The target is a pentapeptide repeat-containing protein from Actinomycetes, possibly a single domain of it.

Target sequence: MIDLPGATRKSFAGLDLRHATLDRRFFKLCDFRGADLRGASLRGVSFGGCDLREADLRDTDLSYATFGPVRTHDPSFGRTDVTGALWQGAVLRGVTAEDVVGWPHEAAM

Starting nanobody (VHH), numbered sequentially along the chain: QVQLVESGGGLVQAGGSLRLSCAASGFIENIAIMYWYRQAPGKEREWVAAIEVVNGRTRYADSVKGRFTISRDNAKNTVYLQMNSLKPEDTAVYYCNVFTLDDYGRSGHYWGQGTQVTVSA

This is the structural model for those sequences.
Amino acid sequence: MIDLPGATRKSFAGLDLRHATLDRRFFKLCDFRGADLRGASLRGVSFGGCDLREADLRDTDLSYATFGPVRTHDPSFGRTDVTGALWQGAVLRGVTAEDVVGWPHEAAM
Amino acid sequence: QVQLVESGGGLVQAGGSLRLSCAASGFIENIAIMYWYRQAPGKEREWVAAIEVVNGRTRYADSVKGRFTISRDNAKNTVYLQMNSLKPEDTAVYYCNVFTLDDYGRSGHYWGQGTQVTVSA
């Protein structure tokens, strides 16, 4: 279980995080590539500049989650990337997405 | 506070190769992204390449894709730029830059003093 407010520059890549509770936690510049988050509670979680490529977000509760950038000197860096993530069954009520790589346009609606 | 020292520049003929190094010291624990920039005479400084520390992801400016490779030595917080198939338009002062982010969300950027690369026709 990940339970560190303001966690930064940490890797959770490939971890089995199914049914984890990460509600309202903040992750900045963290690596979640290929992490299995199926069924996790992620209510109000903040992903700032995180690498979520190929993460499995199916059946998650992402109500009021925030996906956005970390401001860097170069605006082309520090973006959260969800390319290849799986979203089926995810609850997206109130989700905010800003400047996210790979965010499907239809999901933002 | 982070200090950066670039090395490895020099004069090379077109088609040649050089390897630049940037050694970081000081509070290097908070380095999150390492960059190479360059500035040619009379032009604005431009981004060349970047590597994210935690995931190893690399990105390149279109002008150098396929010719330049950024890499990092995990043990020493040294970043490298392998420059192959050099062209005269690659002539510039090359700068190392890092983005830091601490556990409290405070960020910083630090610059080296640069190393000259000159590519003759």
């Amino acid at each position: 279980m990940i339970d560190l407010p303001g966690a930064t520059r940490k890797s959770f890549a490939g971890l089995d995080l199914r049914h984890a509770t990460l509600d309202r936690r903040f992750f900045k510049l963290c690596d979640f590539r290929g992490a299995d988050l199926r069924g996790a509670s992620l209510r109000g979680v903040s992903f700032g500049g995180c690498d979520l490529r190929e993460a499995d977000l199916r059946d998650t509760d992402l109500s009021y989650a925030t996906f956005g950038p970390v401001r860097t000197h170069d605006p082309s860096f520090g973006r959260t990337d969800v390319t290849g993530a799986l979203w089926q069954g995810a609850v997206l009520r109130g989700v905010t997405a800003e400047d996210v790589v790979g965010w499907p346009h239809e999901a933002a609606m | 506070q982070v200090q950066l020292v670039e090395s490895g520049g020099g004069l090379v003929q077109a088609g040649g190769s050089l390897r630049l190094s940037c050694a970081a010291s000081g509070f290097i624990e908070n380095i999150a992204i390492m960059y190479w920039y360059r500035q040619a005479p009379g032009k604005e400084r431009e981004w060349v390449a970047a590597i994210e520390v935690v995931n190893g992801r690399t990105r390149y400016a279109d002008s150098v894709k396929g010719r330049f490779t950024i890499s990092r030595d995990n043990a020493k917080n040294t970043v490298y730029l392998q420059m192959n198939s050099l062209k005269p338009e690659d002539t510039a002062v090359y700068y190392c830059n890092v983005f830091t982010l601490d556990d409290y969300g405070r960020s910083g950027h630090y610059w080296g003093q640069g190393t000259q690369v000159t590519v003759s026709a």

All structures here are predicted, and each effect on binding is computed from the modelled interface rather than measured.

## Step 1: V54W

The edit V54W puts a large aromatic ring in the binder's CDR2, where valine rests against target residues R9, K10 and D31. The result is a predicted gain, and the variant becomes the best design so far.

W54 keeps target R9 and D31, gives up K10 and reaches L29 and C30. Elsewhere, binder R59 gains a hydrogen bond to the backbone of target S76, while binder F99 loses touch with target L29. The ring may help by covering more nonpolar surface, although the new hydrogen bond could also contribute.

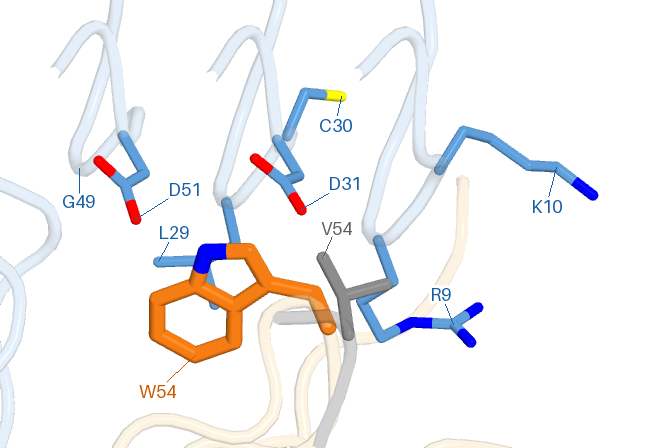
V54W is shown near target R9, K10, L29, C30 and D31, with the old side chain in gray, the new one in orange and target residues in blue. Throughout, dashed lines are the polar contacts of just the one model drawn; the text goes by what most predictions agree on, which may be fewer bonds.

## Step 2: I33F, W54V and H109Q

This step combines I33F in CDR1, W54V in CDR2 and H109Q in CDR3. Binder I33 only grazes target T72 and F77, while W54 covers target R9, L29, C30 and D31. Binder H109 lies against target T72 and H73 and hydrogen-bonds to both the backbone and side chain of H73. The combination is inferior by the score and is dropped.

F33 meets target L29, T72 and G78, and V54 touches K10, S11 and D31. Q109 still contacts target H73 and bonds to its side chain, but loses the backbone bond and T72. That weaker hold is a plausible cause, though this step cannot separate the three edits.

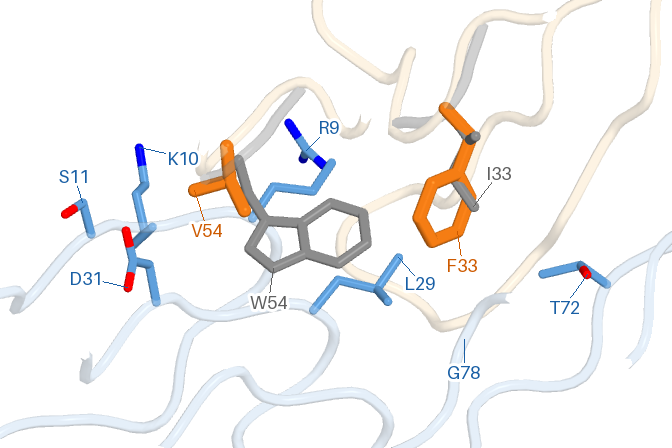
W54V and I33F are shown with target R9, K10, S11, L29, D31, T72 and G78.

## Step 3: N30D, A32V and L101A

N30D and A32V alter CDR1 residues that meet target R9, the first through a hydrogen bond and the second through close contact. L101A shortens a CDR3 leucine that nestles among target T8, K28 and L29 and makes a backbone hydrogen bond with R9. By the model, the variant is far less likely to bind, and it is set aside.

The prediction does not place the binder reliably, so no new contacts can be read. Alanine may leave a gap where leucine sat, and valine may crowd target R9.

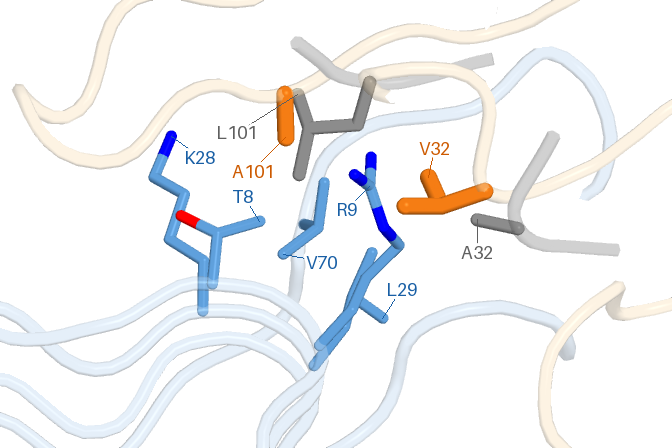
L101A and A32V appear beside target T8, R9, K28, L29 and V70.

## Step 4: N30V, F99L and L101S

The edits are N30V in CDR1 and F99L and L101S in CDR3. Beforehand, binder N30 hydrogen-bonds to target R9, F99 leans on target V70 and T72, and L101 contacts target T8, R9, K28 and L29. A large predicted loss follows, leaving the V54W design in place.

No dependable binding arrangement emerges. Valine cannot form a side-chain hydrogen bond, and both CDR3 edits remove nonpolar bulk, so any of the three could be responsible.

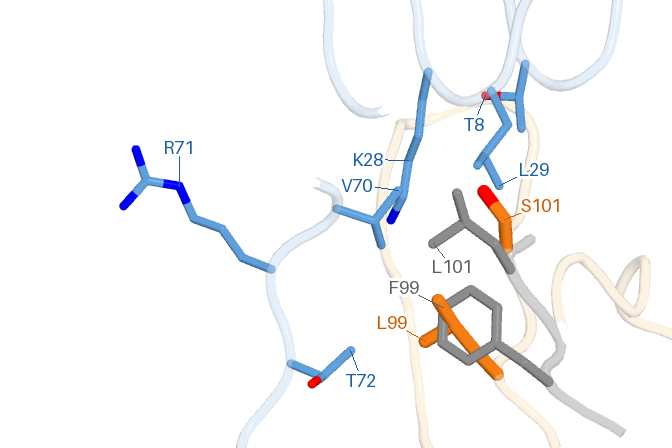
L101S and F99L are drawn with target T8, K28, L29, V70, R71 and T72.

## Step 5: H109Q

H109Q is now made alone, replacing the CDR3 histidine that touches target T72 and hydrogen-bonds to the backbone and side chain of H73. The edit is computed to be strongly unfavorable and is not kept.

The binder's position becomes uncertain. Glutamine can donate and accept hydrogen bonds, but its flexible amide probably fits less well than the flat histidine ring. This makes H109Q a likely contributor to the milder loss in step 2.

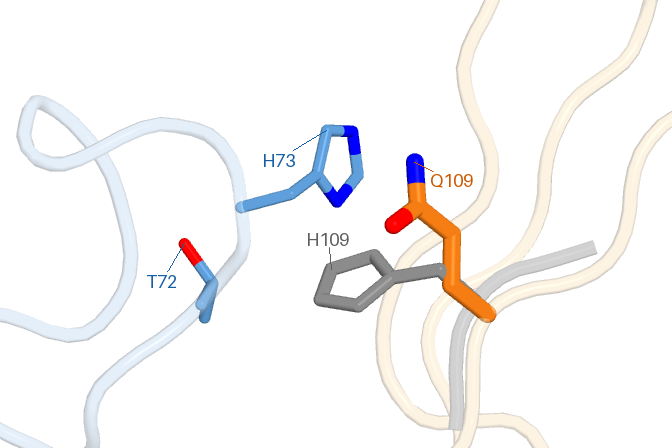
H109Q is shown next to target T72 and H73.

## Step 6: L101T

L101T places a shorter, partly polar side chain in CDR3, where leucine sits against target T8, K28 and L29 and shares a backbone hydrogen bond with R9. The variant is far inferior by the score, so leucine stays.

The modelled complex is too uncertain to show what threonine touches. Leucine probably supplies the reach needed to cover target L29 and the hydrocarbon stem of K28. Its removal could likewise account for much of the loss in steps 3 and 4.

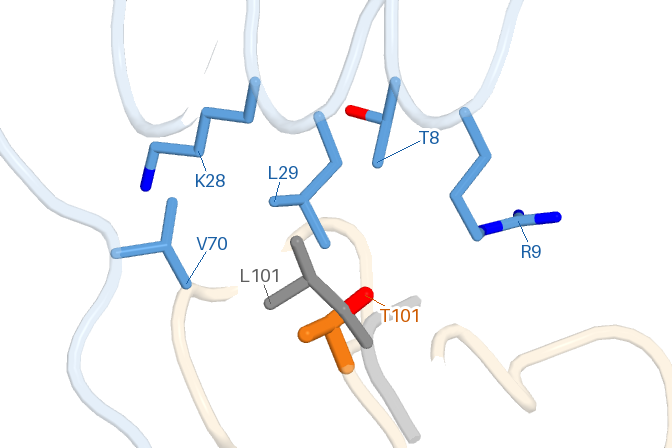
L101T, laid onto the earlier design's pose, is shown among target T8, R9, K28, L29 and V70.

## Step 7: I33F, W54V and R106N

I33F and W54V return, this time with R106N in CDR3. Binder I33 makes only glancing contact with target T72 and F77, W54 lies across target R9, L29, C30 and D31, and R106 has no consistent partner. This set is computed to be favorable and becomes the best design so far, with valine restored at position 54.

F33 fits against target L29, T72 and G78, and V54 contacts R9, K10, S11 and D31. N106 also lacks a steady partner, so contacts cannot explain any effect it has. The phenyl ring plausibly fills space that isoleucine leaves open and takes over target L29 from the tryptophan, although I33F is not tested alone. The contrast with step 2 again points to the value of binder H109, with the caveat that position 106 also differs.

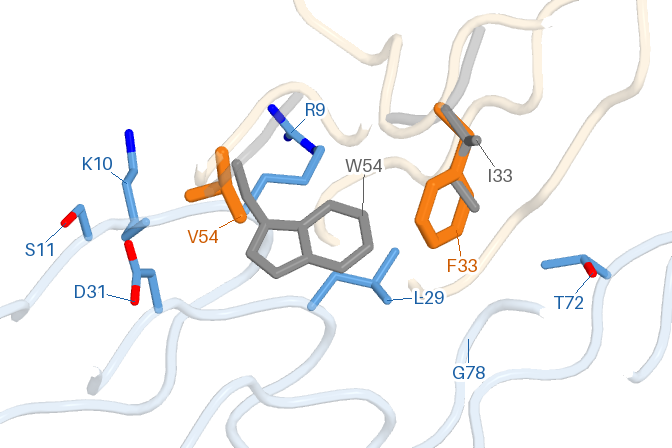
W54V and I33F appear among target R9, K10, S11, L29, D31, T72 and G78.

## Step 8: Y35D

Y35D replaces a CDR1 tyrosine that rests on the rings of target H73 and F77. The predicted loss is large, and the step 7 design remains the best so far.

The model finds no convincing placement for the variant. A short, charged aspartate probably cannot cover these rings, and burying it beside a phenylalanine would carry the cost of stripping away its water.

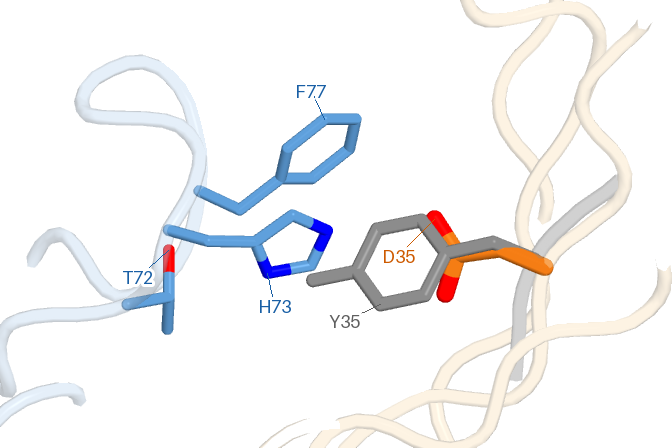
Y35D is overlaid on the earlier design's pose, with target T72, H73 and F77.

## Step 9: N30D, N55T and D103E

This step makes N30D in CDR1, N55T in CDR2 and D103E in CDR3. Binder N30 hydrogen-bonds to target R9, and D103 forms a salt bridge with the same arginine. Binder N55 touches target D31, hydrogen-bonds to D51 and makes a backbone hydrogen bond with R33. The model rates the variant much less likely to bind, and it is discarded.

D30 gains a salt bridge with target R9, but E103 merely brushes T8 and R9. T55 stays against target D31, R33 and D51 without the hydrogen bonds. Binder V54 also loses target K10 and D31, and binder E52 comes close to the like-charged target D51. The disturbed CDR2 contacts and the lost bridge at position 103 probably outweigh the new charge pair.

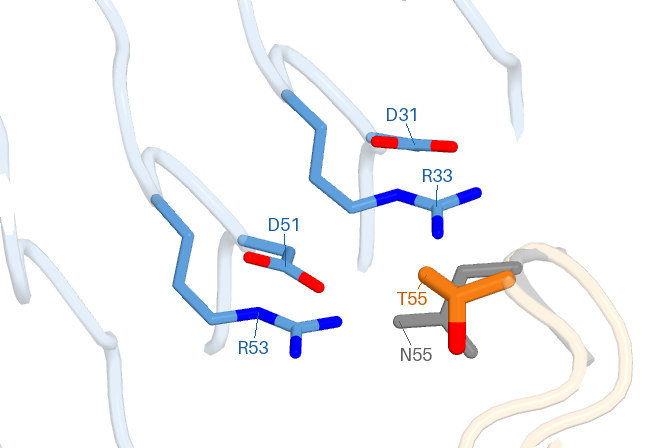
N55T is shown with target D31, R33, D51 and R53.

## Step 10: R59L

R59L changes a CDR2 arginine that lies along target F77 and hydrogen-bonds to the backbone of S76. The edit brings a predicted loss and is not carried forward.

L59 retains the contact with target F77 but has no polar group to offer S76. The missing hydrogen bond is the likely cost, and the surviving nonpolar contact may limit the damage.

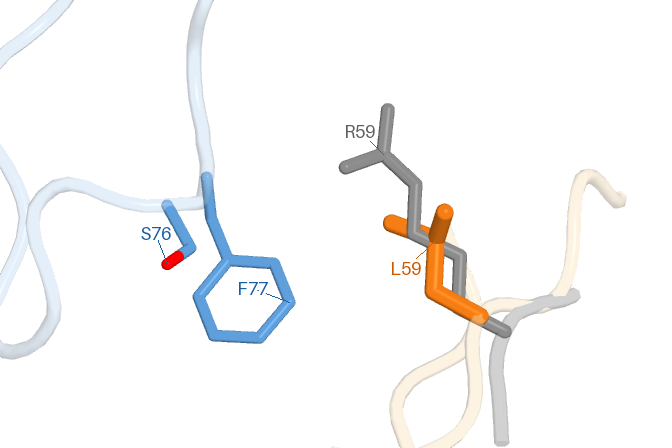
R59L is drawn beside target S76 and F77.

## Step 11: F33L, R57K and D103P

F33L, R57K and D103P change one residue in each CDR. Binder F33 contacts target L29, T72 and G78, and D103 pairs with target R9. Binder R57 forms a salt bridge with target D81 and lies against R53 despite their shared positive charge. Together the edits are computed to be highly unfavorable, and none is kept.

The new contacts cannot be assigned with confidence. Leucine offers less surface than phenylalanine, lysine lacks arginine's flat guanidinium group, and proline removes a charge while constraining the loop. Each could contribute.

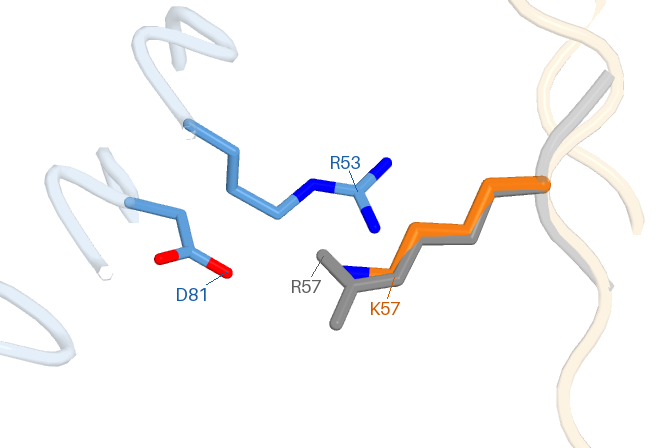
R57K, placed on the earlier design's pose, is shown with target R53 and D81.

## Step 12: F99L

F99L, made alone, exchanges the CDR3 ring that contacts target V70 and T72 for a smaller aliphatic group. By the score, the variant is far inferior to the best design so far, and phenylalanine is retained.

L99 reaches only target T72. Binder F33 also loses target G78, and binder N55 loses its backbone hydrogen bond with target R33. Nonpolar character alone thus seems insufficient, and the ring's size and shape may help seat the neighboring loops.

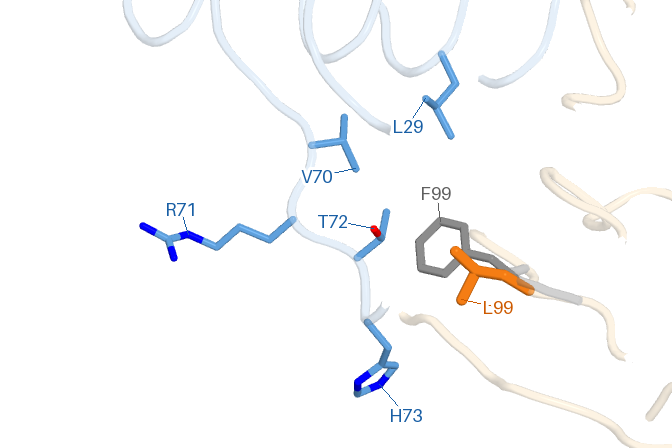
F99L appears with target L29, V70, R71, T72 and H73.

## Step 13: N55D, R57N and L101I

N55D and R57N in CDR2 accompany L101I in CDR3. Binder N55 engages target D31, R33 and D51, R57 meets target R53 and D81, and L101 contacts target T8, R9, K28 and L29. The outcome is a large predicted loss, and the edits are dropped.

With no trustworthy model of the complex, the reasons rest on the earlier contacts. D55 would bring negative charge toward target D31 and D51, and N57 cannot form the salt bridge with D81. Isoleucine branches closer to the backbone than leucine and may fit differently.

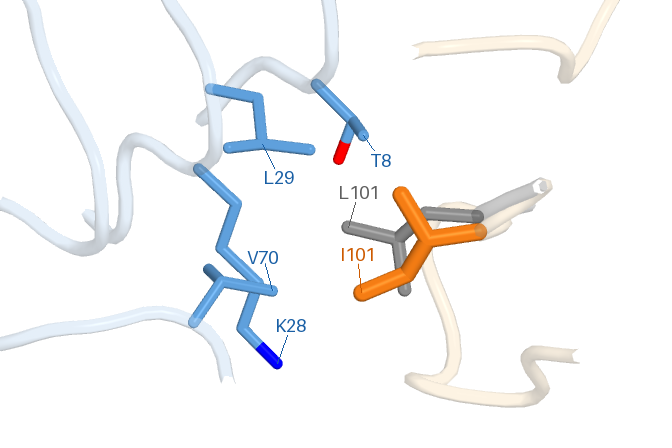
L101I is superimposed on the earlier design's pose, near target T8, K28, L29 and V70.

## Step 14: N30D

N30D alone puts a negative charge on the CDR1 residue that hydrogen-bonds to target R9. Predicted binding is essentially unchanged, and the best design so far keeps asparagine.

D30 forms a salt bridge with target R9. The extra attraction may be offset by the cost of shedding water, or may add little because binder D103 already pairs with that arginine. The result suggests that the accompanying edits drive the losses in steps 3 and 9.

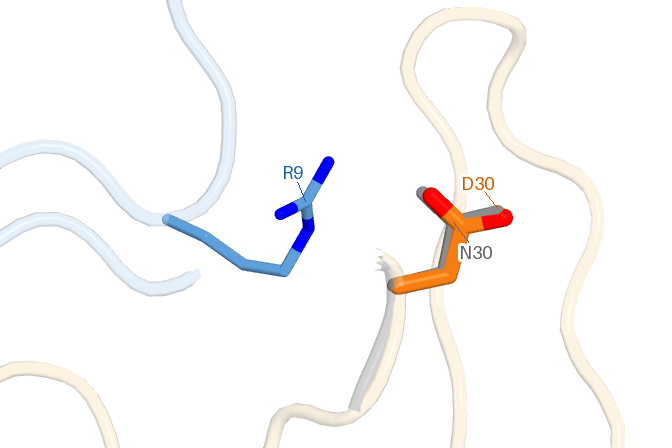
N30D is shown beside target R9.

## Step 15: E29S, N30D and N55T

E29S and N30D in CDR1 are combined with N55T in CDR2. Binder E29 makes a backbone hydrogen bond with target R9, to which N30 also bonds. Binder N55 touches target D31 and hydrogen-bonds with R33 and D51. This variant is far less likely to bind, by the model, and is not adopted.

Its orientation on the target is unresolved. Since N30D is neutral alone and N55T also features in the loss at step 9, threonine at position 55 is a reasonable suspect. An effect of E29S cannot be excluded.

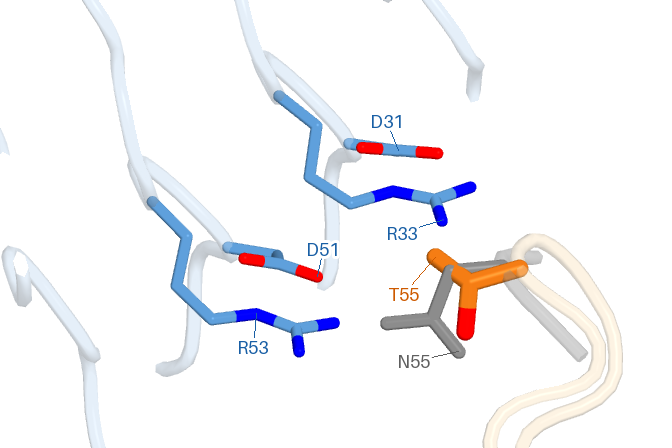
N55T, laid onto the earlier design's pose, appears with target D31, R33, D51 and R53.

## Step 16: A32D, V54T and L101P

The edits are A32D in CDR1, V54T in CDR2 and L101P in CDR3. All three original residues contact target R9, with V54 also touching target K10, S11 and D31, and L101 touching target T8, K28 and L29. The set is computed to be strongly unfavorable, so the best design so far stands.

The prediction yields no reliable interface. Proline would remove leucine's reach and could distort the backbone that bonds with target R9. The added polarity at binder positions 32 and 54 may also play a part.

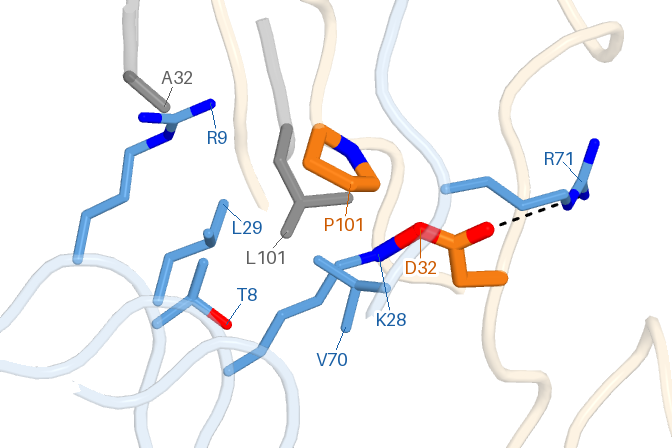
L101P and A32D are drawn with target T8, R9, K28, L29, V70 and R71.

## Step 17: V54Y, R57Q and G105D

V54Y and R57Q in CDR2 are joined by G105D in CDR3. Binder V54 lies against target R9, K10, S11 and D31, R57 contacts target R53 and bridges to D81, and G105 just skims target K28. The predicted loss is large, and the variant is set aside.

The model does not settle on a bound arrangement. Position 54 accepts tryptophan in step 1, albeit before I33F, so bulk alone is a doubtful explanation. Losing the salt bridge to target D81, or the flexibility of glycine in CDR3, may matter more.

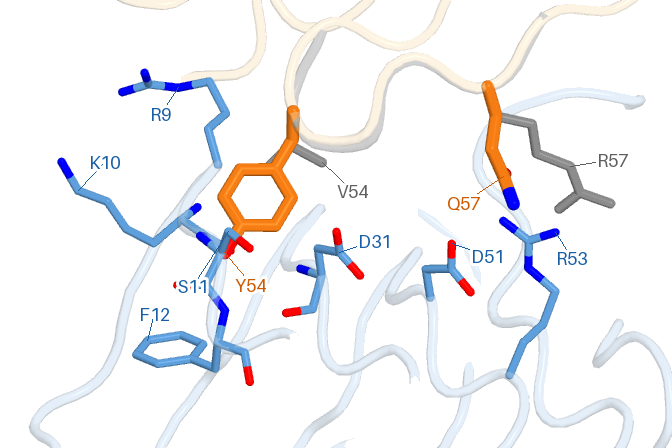
V54Y and R57Q are overlaid on the earlier design's pose, near target R9, K10, S11, D31, D51 and R53.

## The final design

The best design overall comes from step 7 and differs from the start by I33F and R106N. It is far superior to the starting nanobody by the score, although its interface is predicted with only moderate confidence.

Final sequence: QVQLVESGGGLVQAGGSLRLSCAASGFIENIAFMYWYRQAPGKEREWVAAIEVVNGRTRYADSVKGRFTISRDNAKNTVYLQMNSLKPEDTAVYYCNVFTLDDYGNSGHYWGQGTQVTVSA

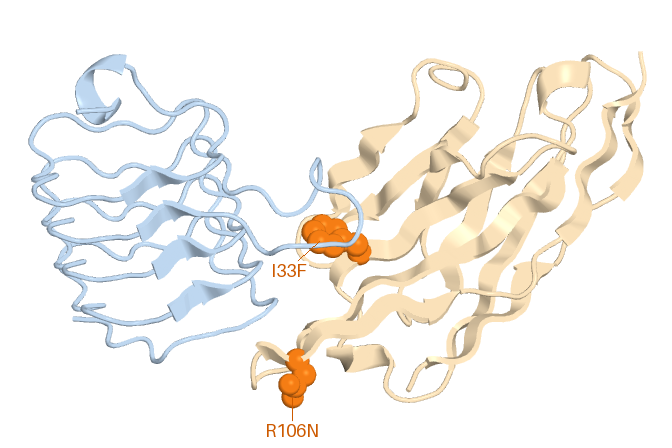
The final complex is shown with the target in pale blue, the binder in pale orange and the side chains changed by I33F and R106N as orange spheres.

## What the target wants from a binder

The predictions favor large, well-fitted side chains over the target's loops. Single edits support leucine at binder position 101 against target T8, K28 and L29, phenylalanine at 99 against V70 and T72, and tyrosine at 35 against H73 and F77. Phenylalanine at 33 appears to extend this coverage to target L29, T72 and G78, though that evidence comes from combined edits. Position 54 accommodates valine or tryptophan, depending on the rest of the design.

Around this core, the predictions favor specific polar partners: histidine at binder position 109 for target H73, and arginine at 59 for the S76 backbone. Combined edits suggest, less firmly, keeping asparagine at 55 for target R33 and D51, arginine at 57 for D81, and aspartate at 103 for R9. Position 30 can meet target R9 with either asparagine or aspartate.

By the model, the edits to avoid are those that shrink the nonpolar core or make it polar, and those that give up established hydrogen bonds. Even mild-looking exchanges such as F99L and H109Q bring large predicted losses, so shape appears to matter here as much as chemical class.